The target was a bacterial plasmid stabilization protein.

Target sequence: MYKILIKKSAEKDIDGINEPYLSAIINDIESLKENPRNINVKKLVNKSNEYRLRVGDYRVLFFIEEEEKVIKISRVIHRKDAYK

Starting nanobody, numbered sequentially along the chain: DVQLVESGGGLVNPGGSLRLSCAASGRTVSDLNMGWFRQAPGKEREFVVAIRRTGKTFDAVSLEGRFTISRDNAKNTVYLQINSLRPEDTAVYYCASRDPNYLRDLRLPSSYEYWGQGTLVTVSS

The structures and changes in binding described here all came from a computational model, and none was observed in an experiment.

## Trial 1: Position 103

With valine in place of Leu103, in the binder's CDR3, predicted affinity fell. The leucine had packed against Ile6 on a target strand and Ile26 on a target helix. The variant could not be placed on the target with confidence, so its contacts were unknown, but the shorter valine probably lacked the reach to span these hydrophobic residues. The starting design remained the incumbent.

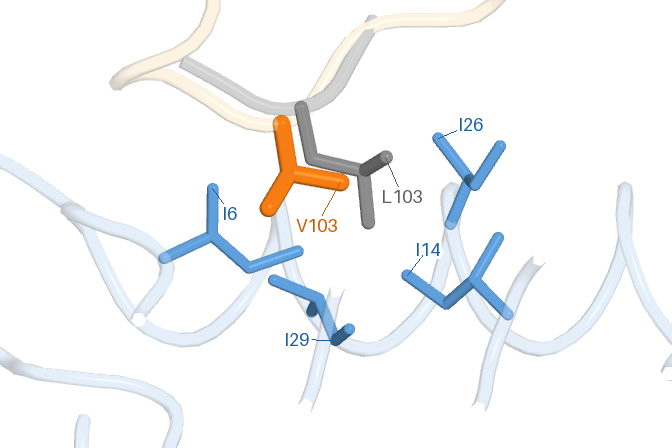
Valine (orange) in place of Leu103 (gray), with the target's Ile6, Ile14, Ile26 and Ile29 in blue. Here and below, any dashes link polar atoms that lie close in one sampled model; only those that persist from model to model count as bonds in the text.

## Trial 2: Position 107

Glutamine in place of Arg107, also in CDR3, decreased predicted affinity. The arginine had formed a salt bridge with the target's Glu19 and a hydrogen bond to its Ser23. Glutamine can donate hydrogen bonds but carries no charge, so weaker attraction to Glu19 was a plausible cause, although no reliable structure emerged to confirm it. Arg107 stayed.

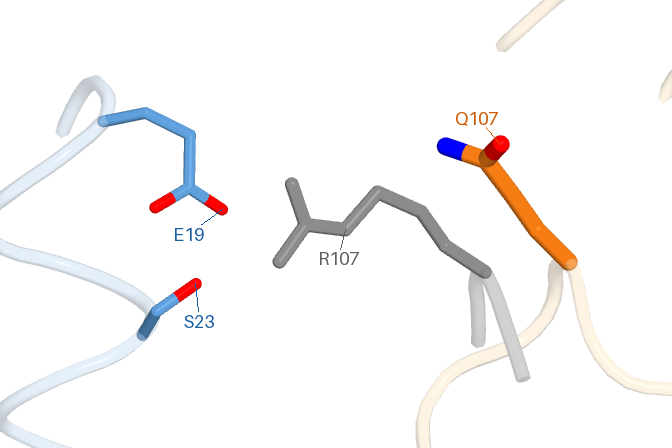
Glutamine in place of Arg107, beside the target's Glu19 and Ser23.

## Trial 3: Position 102

Aspartate in place of Tyr102 left predicted affinity about the same. This CDR3 tyrosine had packed on the target's Lys3 and Leu5 and hydrogen-bonded to Lys3, whereas aspartate made no lasting contact. The binder shifted, losing the backbone hydrogen bond from its Asn101 to target Ile6, while its Arg53 gained a bond to the backbone of that same residue. Such rearrangements may have offset the missing ring. The change was not kept.

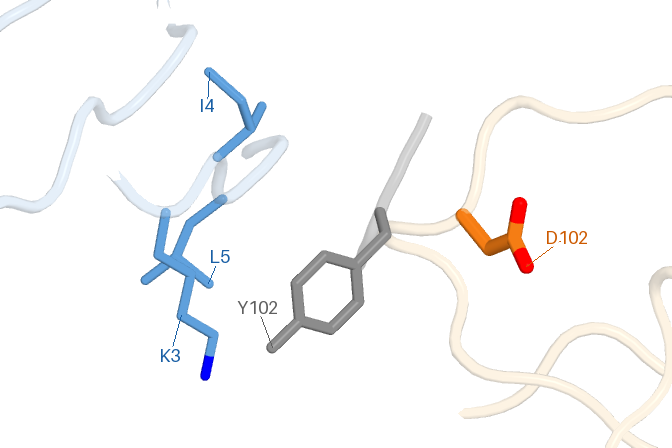
Aspartate in place of Tyr102, with the target's Lys3, Ile4 and Leu5.

## Trial 4: Position 52

When isoleucine stood in place of Arg52, in CDR2, predicted affinity fell sharply. The arginine had made a salt bridge with Asp15 on a target helix. The variant's position on the target was uncertain, but a hydrocarbon side chain cannot pair with a carboxylate, which suggested that the bridge had been an important anchor. The incumbent stood.

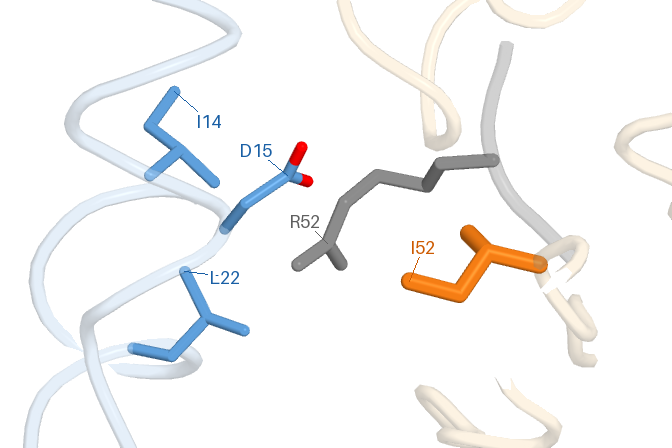
Isoleucine in place of Arg52, near the target's Ile14, Asp15 and Leu22.

## Trial 5: Positions 54 and 104

Arginine in place of Thr54, together with serine in place of Arg104, produced a large increase in predicted affinity. In CDR2, the threonine had packed on the target's Glu11 and Asp15 and hydrogen-bonded to Asp15. Arginine kept that packing, formed a salt bridge with Asp15 and also lay against target Lys12, despite their like charges.

In CDR3, Arg104 had paired with the target's Glu30 but sat close to its positive Lys33. Serine gave up both the attraction and the repulsion, and only grazed target Ile26. Nearby, the binder's Leu103 gained packing on Ile29, while its Tyr102 lost the hydrogen bond to Lys3. Either change could have driven the gain, and both were carried forward in the new incumbent.

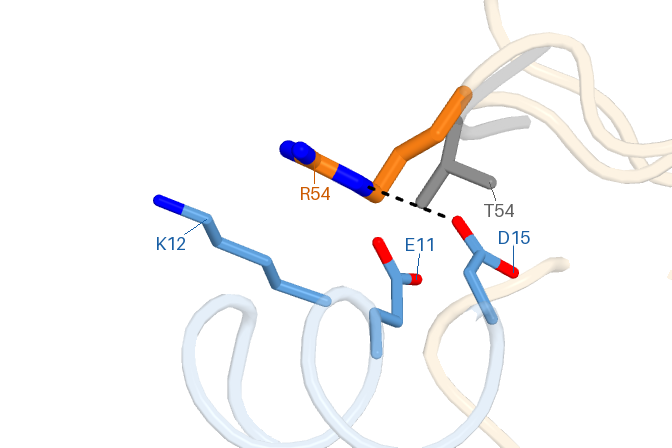
Arginine in place of Thr54, with the target's Glu11, Lys12 and Asp15.

## Trial 6: Positions 56 and 102

Histidine went in place of both Lys56 and Tyr102, and predicted affinity decreased greatly. Lys56, in CDR2, had packed on target Asp15 and hydrogen-bonded to its backbone, while Tyr102 had rested on the target's Lys3 and Leu5. No dependable model of the complex resulted. Since position 102 had tolerated aspartate, suspicion fell more on replacing the long, charged lysine with a shorter, mostly neutral ring, but the effects were not separated. Neither change was kept.

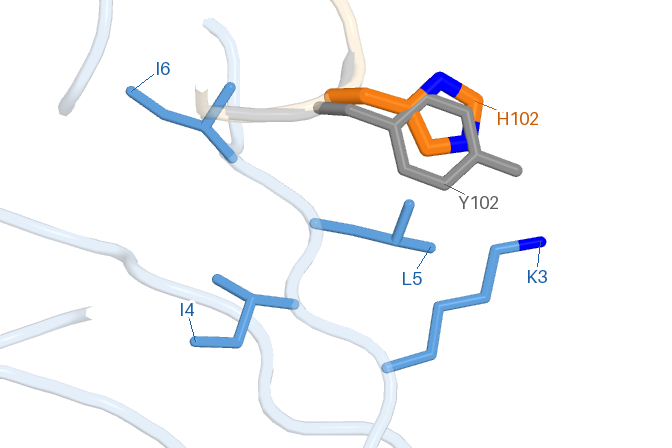
Histidine in place of Tyr102, beside the target's Lys3, Ile4, Leu5 and Ile6.

## Trial 7: Position 102

Phenylalanine in place of Tyr102 made no appreciable difference to predicted affinity. Both rings packed on the target's Lys3 and Leu5. The tyrosine had already lost its hydrogen bond to Lys3 in the incumbent, so its hydroxyl apparently had little left to contribute. Tyrosine was retained.

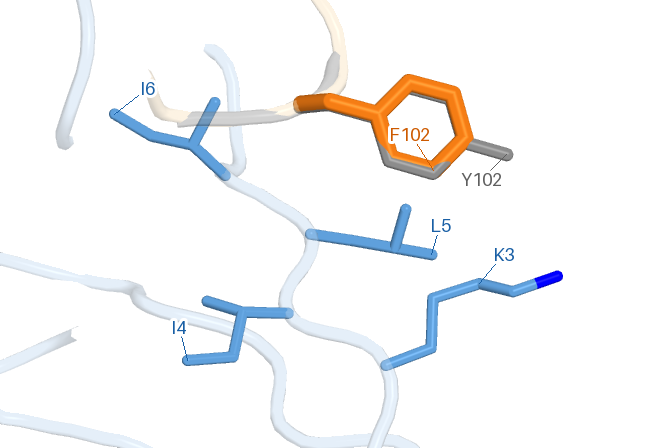
Phenylalanine in place of Tyr102, with the target strand from Lys3 to Ile6.

## Trial 8: Position 103

Predicted affinity fell steeply with aspartate in place of Leu103. The leucine had been lodged against the target's Ile6, Ile26 and Ile29, and the variant found no convincing fit. Burying a carboxylate among isoleucines strips it of water without supplying a partner, which probably added to the cost of a shorter side chain. The incumbent was unchanged.

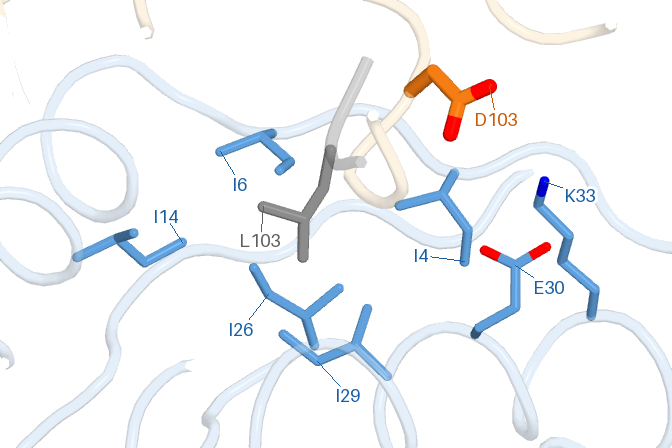
Aspartate in place of Leu103, among target residues including Ile6, Ile26 and Ile29.

## Trial 9: Positions 52 and 53

With lysine in place of both Arg52 and Arg53, predicted affinity showed a large decrease. These CDR2 arginines had formed salt bridges with the target's Asp15 and Glu11 respectively, with Arg53 also close to target Lys8. The charges were preserved, yet the complex could not be modelled with confidence. At least one position therefore seemed to need arginine's greater reach or its flat guanidinium group, which can offer a carboxylate two hydrogen bonds at once. Both arginines stayed.

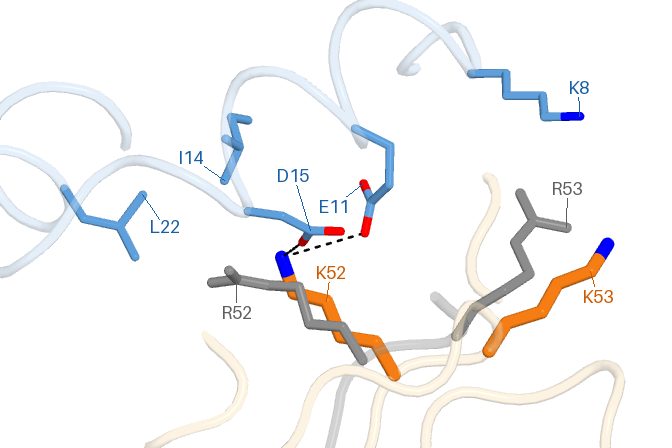
Lysines in place of Arg52 and Arg53, near target residues including Lys8, Glu11 and Asp15.

## Trial 10: Position 52

Serine in place of Arg52 caused predicted affinity to fall heavily. The salt bridge with target Asp15 disappeared, and serine made no steady contact of its own. The binder's Lys56 gained a hydrogen bond to the backbone of target Ile17, and its Leu103 traded packing on Ile26 for packing and a backbone bond with Ile4, but these evidently did not compensate. With a small polar residue faring as poorly as isoleucine, the missing bridge was the likely cause. The change was dropped.

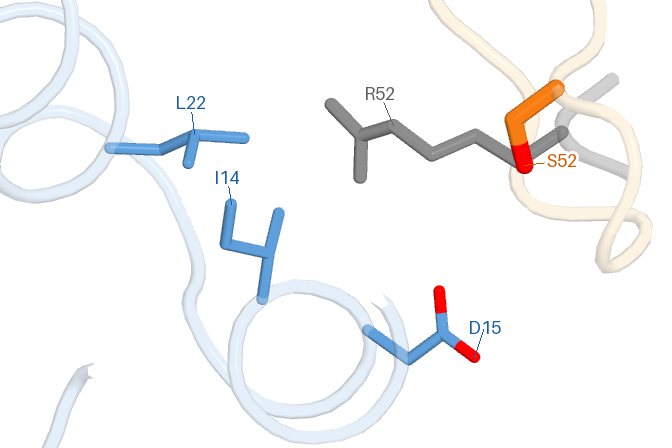
Serine in place of Arg52, with the target's Ile14, Asp15 and Leu22.

## Trial 11: Position 107

With lysine in place of Arg107, predicted affinity held roughly steady. Lysine no longer packed on the target's Glu19, but it preserved the salt bridge to that residue and the hydrogen bond to Ser23. Elsewhere, the binder's Leu103 exchanged its contact with target Ile26 for one with Ile4. Set beside the glutamine trial, this suggested that either positive side chain would serve here. The incumbent kept arginine.

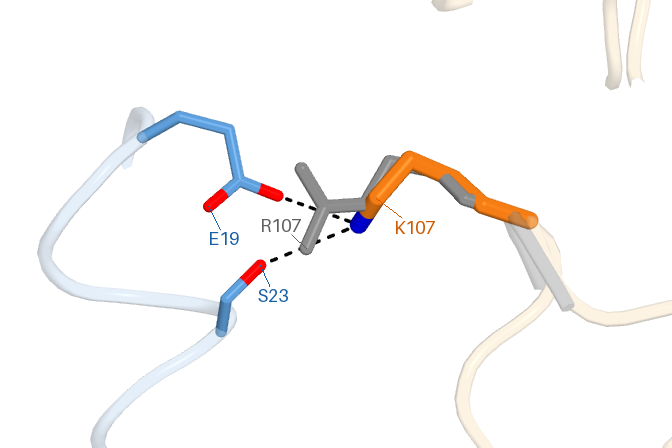
Lysine in place of Arg107, beside the target's Glu19 and Ser23.

## Trial 12: Position 101

Lysine in place of Asn101, in CDR3, increased predicted affinity. The asparagine had engaged the target through a hydrogen bond between its backbone and that of Ile6. Lysine kept this bond and added packing on the neighboring target Leu5. Lysine's methylene groups can act as a hydrophobic surface while its charged tip stays in water, which may have explained the gain. This variant became the incumbent.

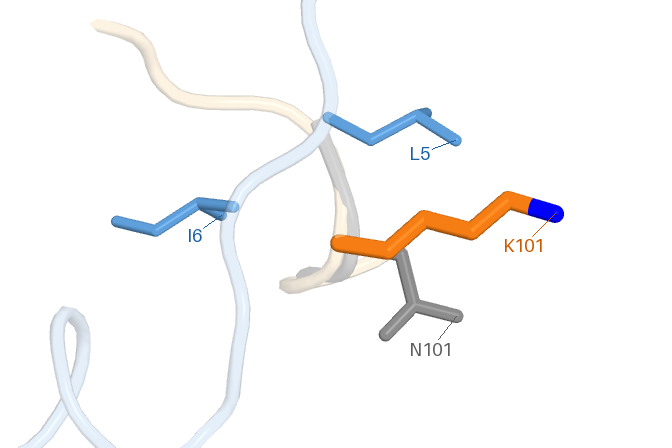
Lysine in place of Asn101, with the target's Leu5 and Ile6.

## Trial 13: Position 98

Leucine in place of Arg98 left predicted affinity essentially level. Neither side chain at this CDR3 position touched the target consistently, which probably explained why so different a residue was tolerated. The binder's Leu103 picked up packing on target Ile14, without evident benefit. The change was not adopted.

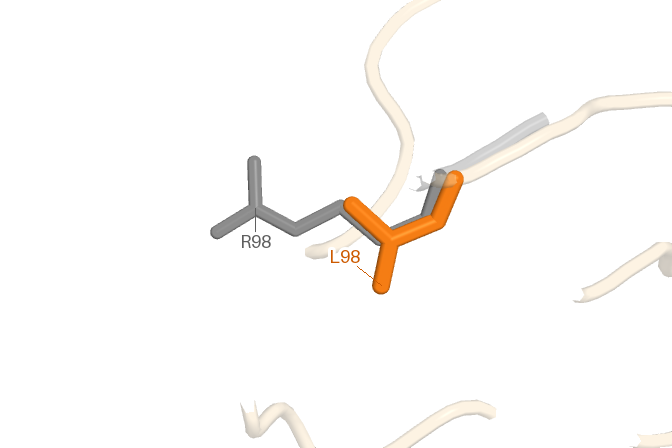
Leucine in place of Arg98, with no target residue near enough to be drawn.

## Trial 14: Position 100

Predicted affinity decreased with serine in place of Pro100. Both residues only brushed the target's Ile6 and Glu11, so the contacts did not explain the result. Proline restricts backbone motion and may have helped hold CDR3 in shape for the neighboring residues to engage. It remained in the incumbent.

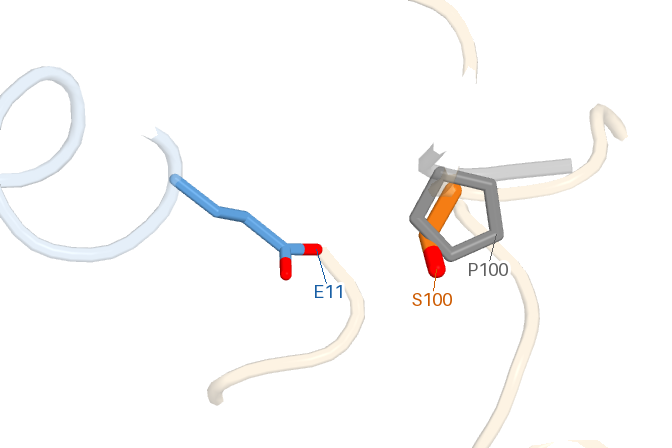
Serine in place of Pro100, near the target's Glu11.

## Trial 15: Position 103

Phenylalanine went in place of Leu103, and predicted affinity rose. The leucine had packed on the target's Ile6, Ile26 and Ile29. The ring kept those partners and also reached Ile4, Ile14 and Glu30, while the residue's backbone hydrogen-bonded to that of Ile4. The binder's Asp105 gained packing on target Ile26, although its Lys101 lost contact with Leu5 and its Arg107 lost the salt bridge with Glu19. Fuller occupation of the hydrophobic pocket apparently outweighed these losses, in keeping with the earlier valine and aspartate results. The variant took over as incumbent.

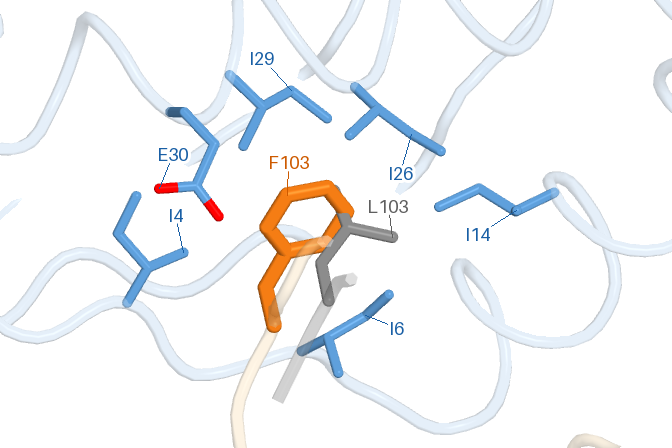
Phenylalanine in place of Leu103, among the target's Ile4, Ile6, Ile14, Ile26, Ile29 and Glu30.

## Trial 16: Position 105

Asparagine in place of Asp105, in CDR3, had little effect on predicted affinity. The similarly shaped amide still packed on target Ile26. The hydrogen bond from this residue's backbone to target Glu30 was lost, as was the one from the binder's Arg107 to Ser23. Neither these bonds nor the negative charge appeared decisive. Aspartate stayed.

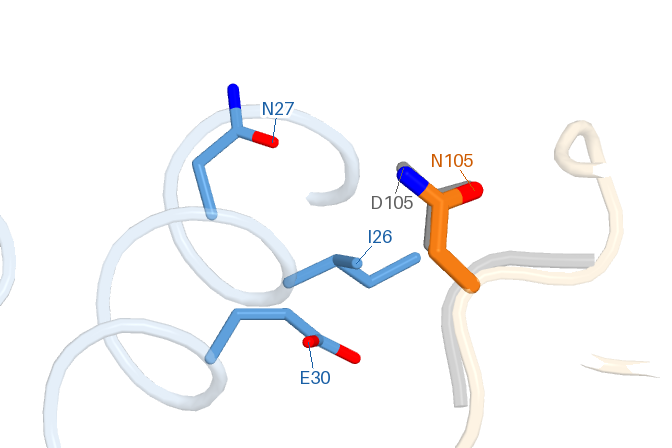
Asparagine in place of Asp105, with the target's Ile26, Asn27 and Glu30.

## Trial 17: Positions 100 and 101

With tyrosine in place of both Pro100 and Lys101, predicted affinity fell. Tyr100 packed on the target's Lys8 and Glu11, where proline had scarcely made contact, and Tyr101 preserved the backbone bond with target Ile6. The binder's Phe103 lost its packing on Glu30, and its Arg54 was no longer close to the like charge of Lys12. These modest shifts offered no clear explanation. Losing proline's rigidity would have fitted the serine result, but losing the lysine could also have mattered. Both changes were discarded.

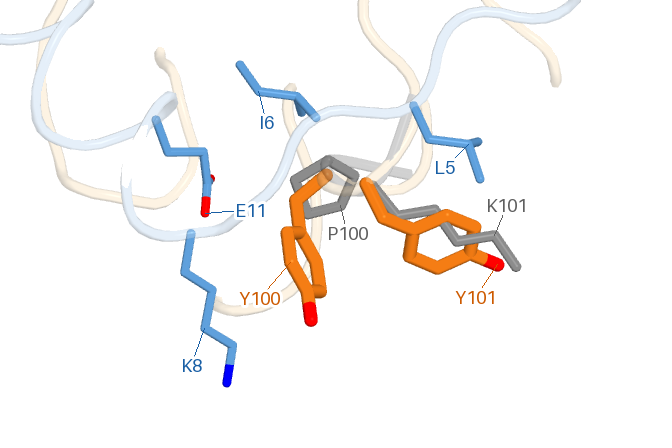
Tyrosines in place of Pro100 and Lys101, with the target's Leu5, Ile6, Lys8 and Glu11.

## Trial 18: Positions 101 and 103

Aspartate in place of Lys101, combined with leucine in place of Phe103, brought a large fall in predicted affinity. Asp101 retained the backbone bond with target Ile6. Leucine, however, packed only on the target's Ile6 and Ile29, giving up the ring's wider contacts and the backbone bond with Ile4. The binder's Tyr102 also lost its packing on Lys3, and its Asp105 that on Ile26. Undoing the earlier gain at 103 probably accounted for part of the fall, and the charge reversal at 101 may have added to it. The incumbent stood.

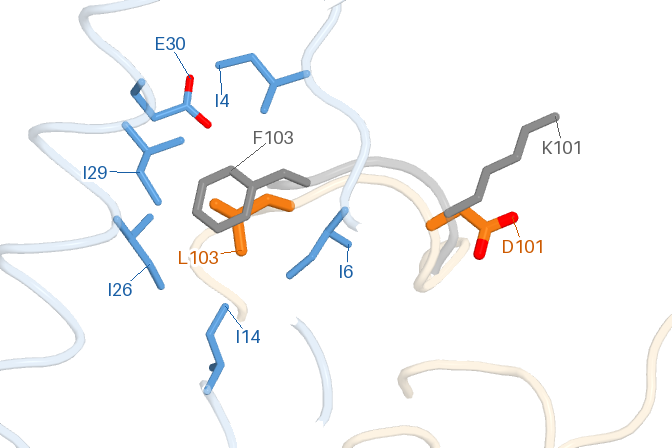
Aspartate in place of Lys101 and leucine in place of Phe103, with target residues including Ile4, Ile6, Ile26 and Ile29.

## Trial 19: Position 53

Glutamine in place of Arg53 decreased predicted affinity greatly. The arginine had formed a salt bridge with target Glu11 and packed on Lys8, whereas glutamine made only slight contact with Glu11. The binder's Arg54 also lost its packing on Asp15. The bridge was apparently worth much more than any relief from repulsion by Lys8, and Arg53 was retained.

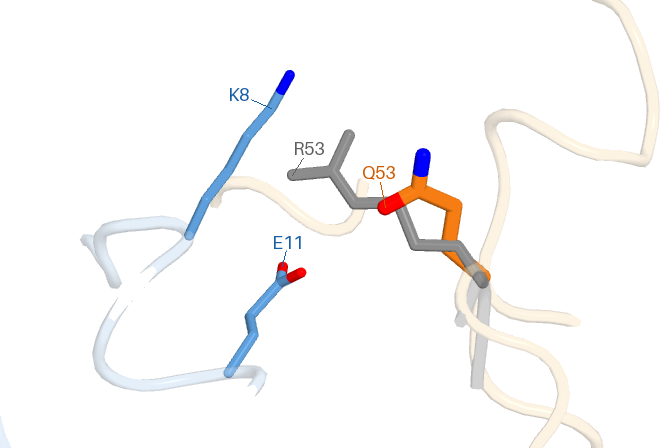
Glutamine in place of Arg53, beside the target's Lys8 and Glu11.

## The resulting design

The best design was the incumbent from trial 15, with arginine in place of Thr54, lysine in place of Asn101, phenylalanine in place of Leu103 and serine in place of Arg104. Its interface was modelled with confidence, and its predicted affinity had risen far above that of the starting nanobody.

Final sequence: DVQLVESGGGLVNPGGSLRLSCAASGRTVSDLNMGWFRQAPGKEREFVVAIRRRGKTFDAVSLEGRFTISRDNAKNTVYLQINSLRPEDTAVYYCASRDPKYFSDLRLPSSYEYWGQGTLVTVSS

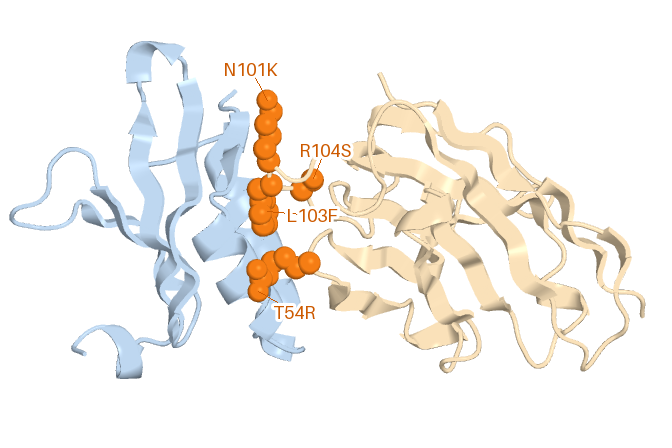
The whole final complex, with the target in pale blue, the binder in pale orange and the side chains that differ from the start as orange spheres.

## What the predictions favored

The predictions favored a binder that held two kinds of surface. The first was the acidic pair Glu11 and Asp15 on a target helix, met by arginines at binder positions 52 and 53. Neutral replacements at either position were costly, as was exchanging both for lysine. Arg54 and Lys56 also engaged Asp15, although each was tested only alongside another change.

The second was the target's hydrophobic pocket of Ile4, Ile6, Ile14, Ile26 and Ile29. It favored a large nonpolar side chain at binder position 103, with phenylalanine ahead of leucine, and both valine and aspartate worse than leucine. Backbone hydrogen bonds from binder positions 101 and 103 tied CDR3 to the target strand. Lysine was preferred to asparagine at 101, and proline to serine at 100.

Around the edges, binder positions 98, 102 and 105 tolerated the single changes tried, and a small serine at 104 was compatible with high predicted affinity. Position 107 favored a positive side chain, at least while it paired with target Glu19. Above all, the predictions argued against removing the CDR2 arginines, underfilling the pocket or placing a negative charge inside it.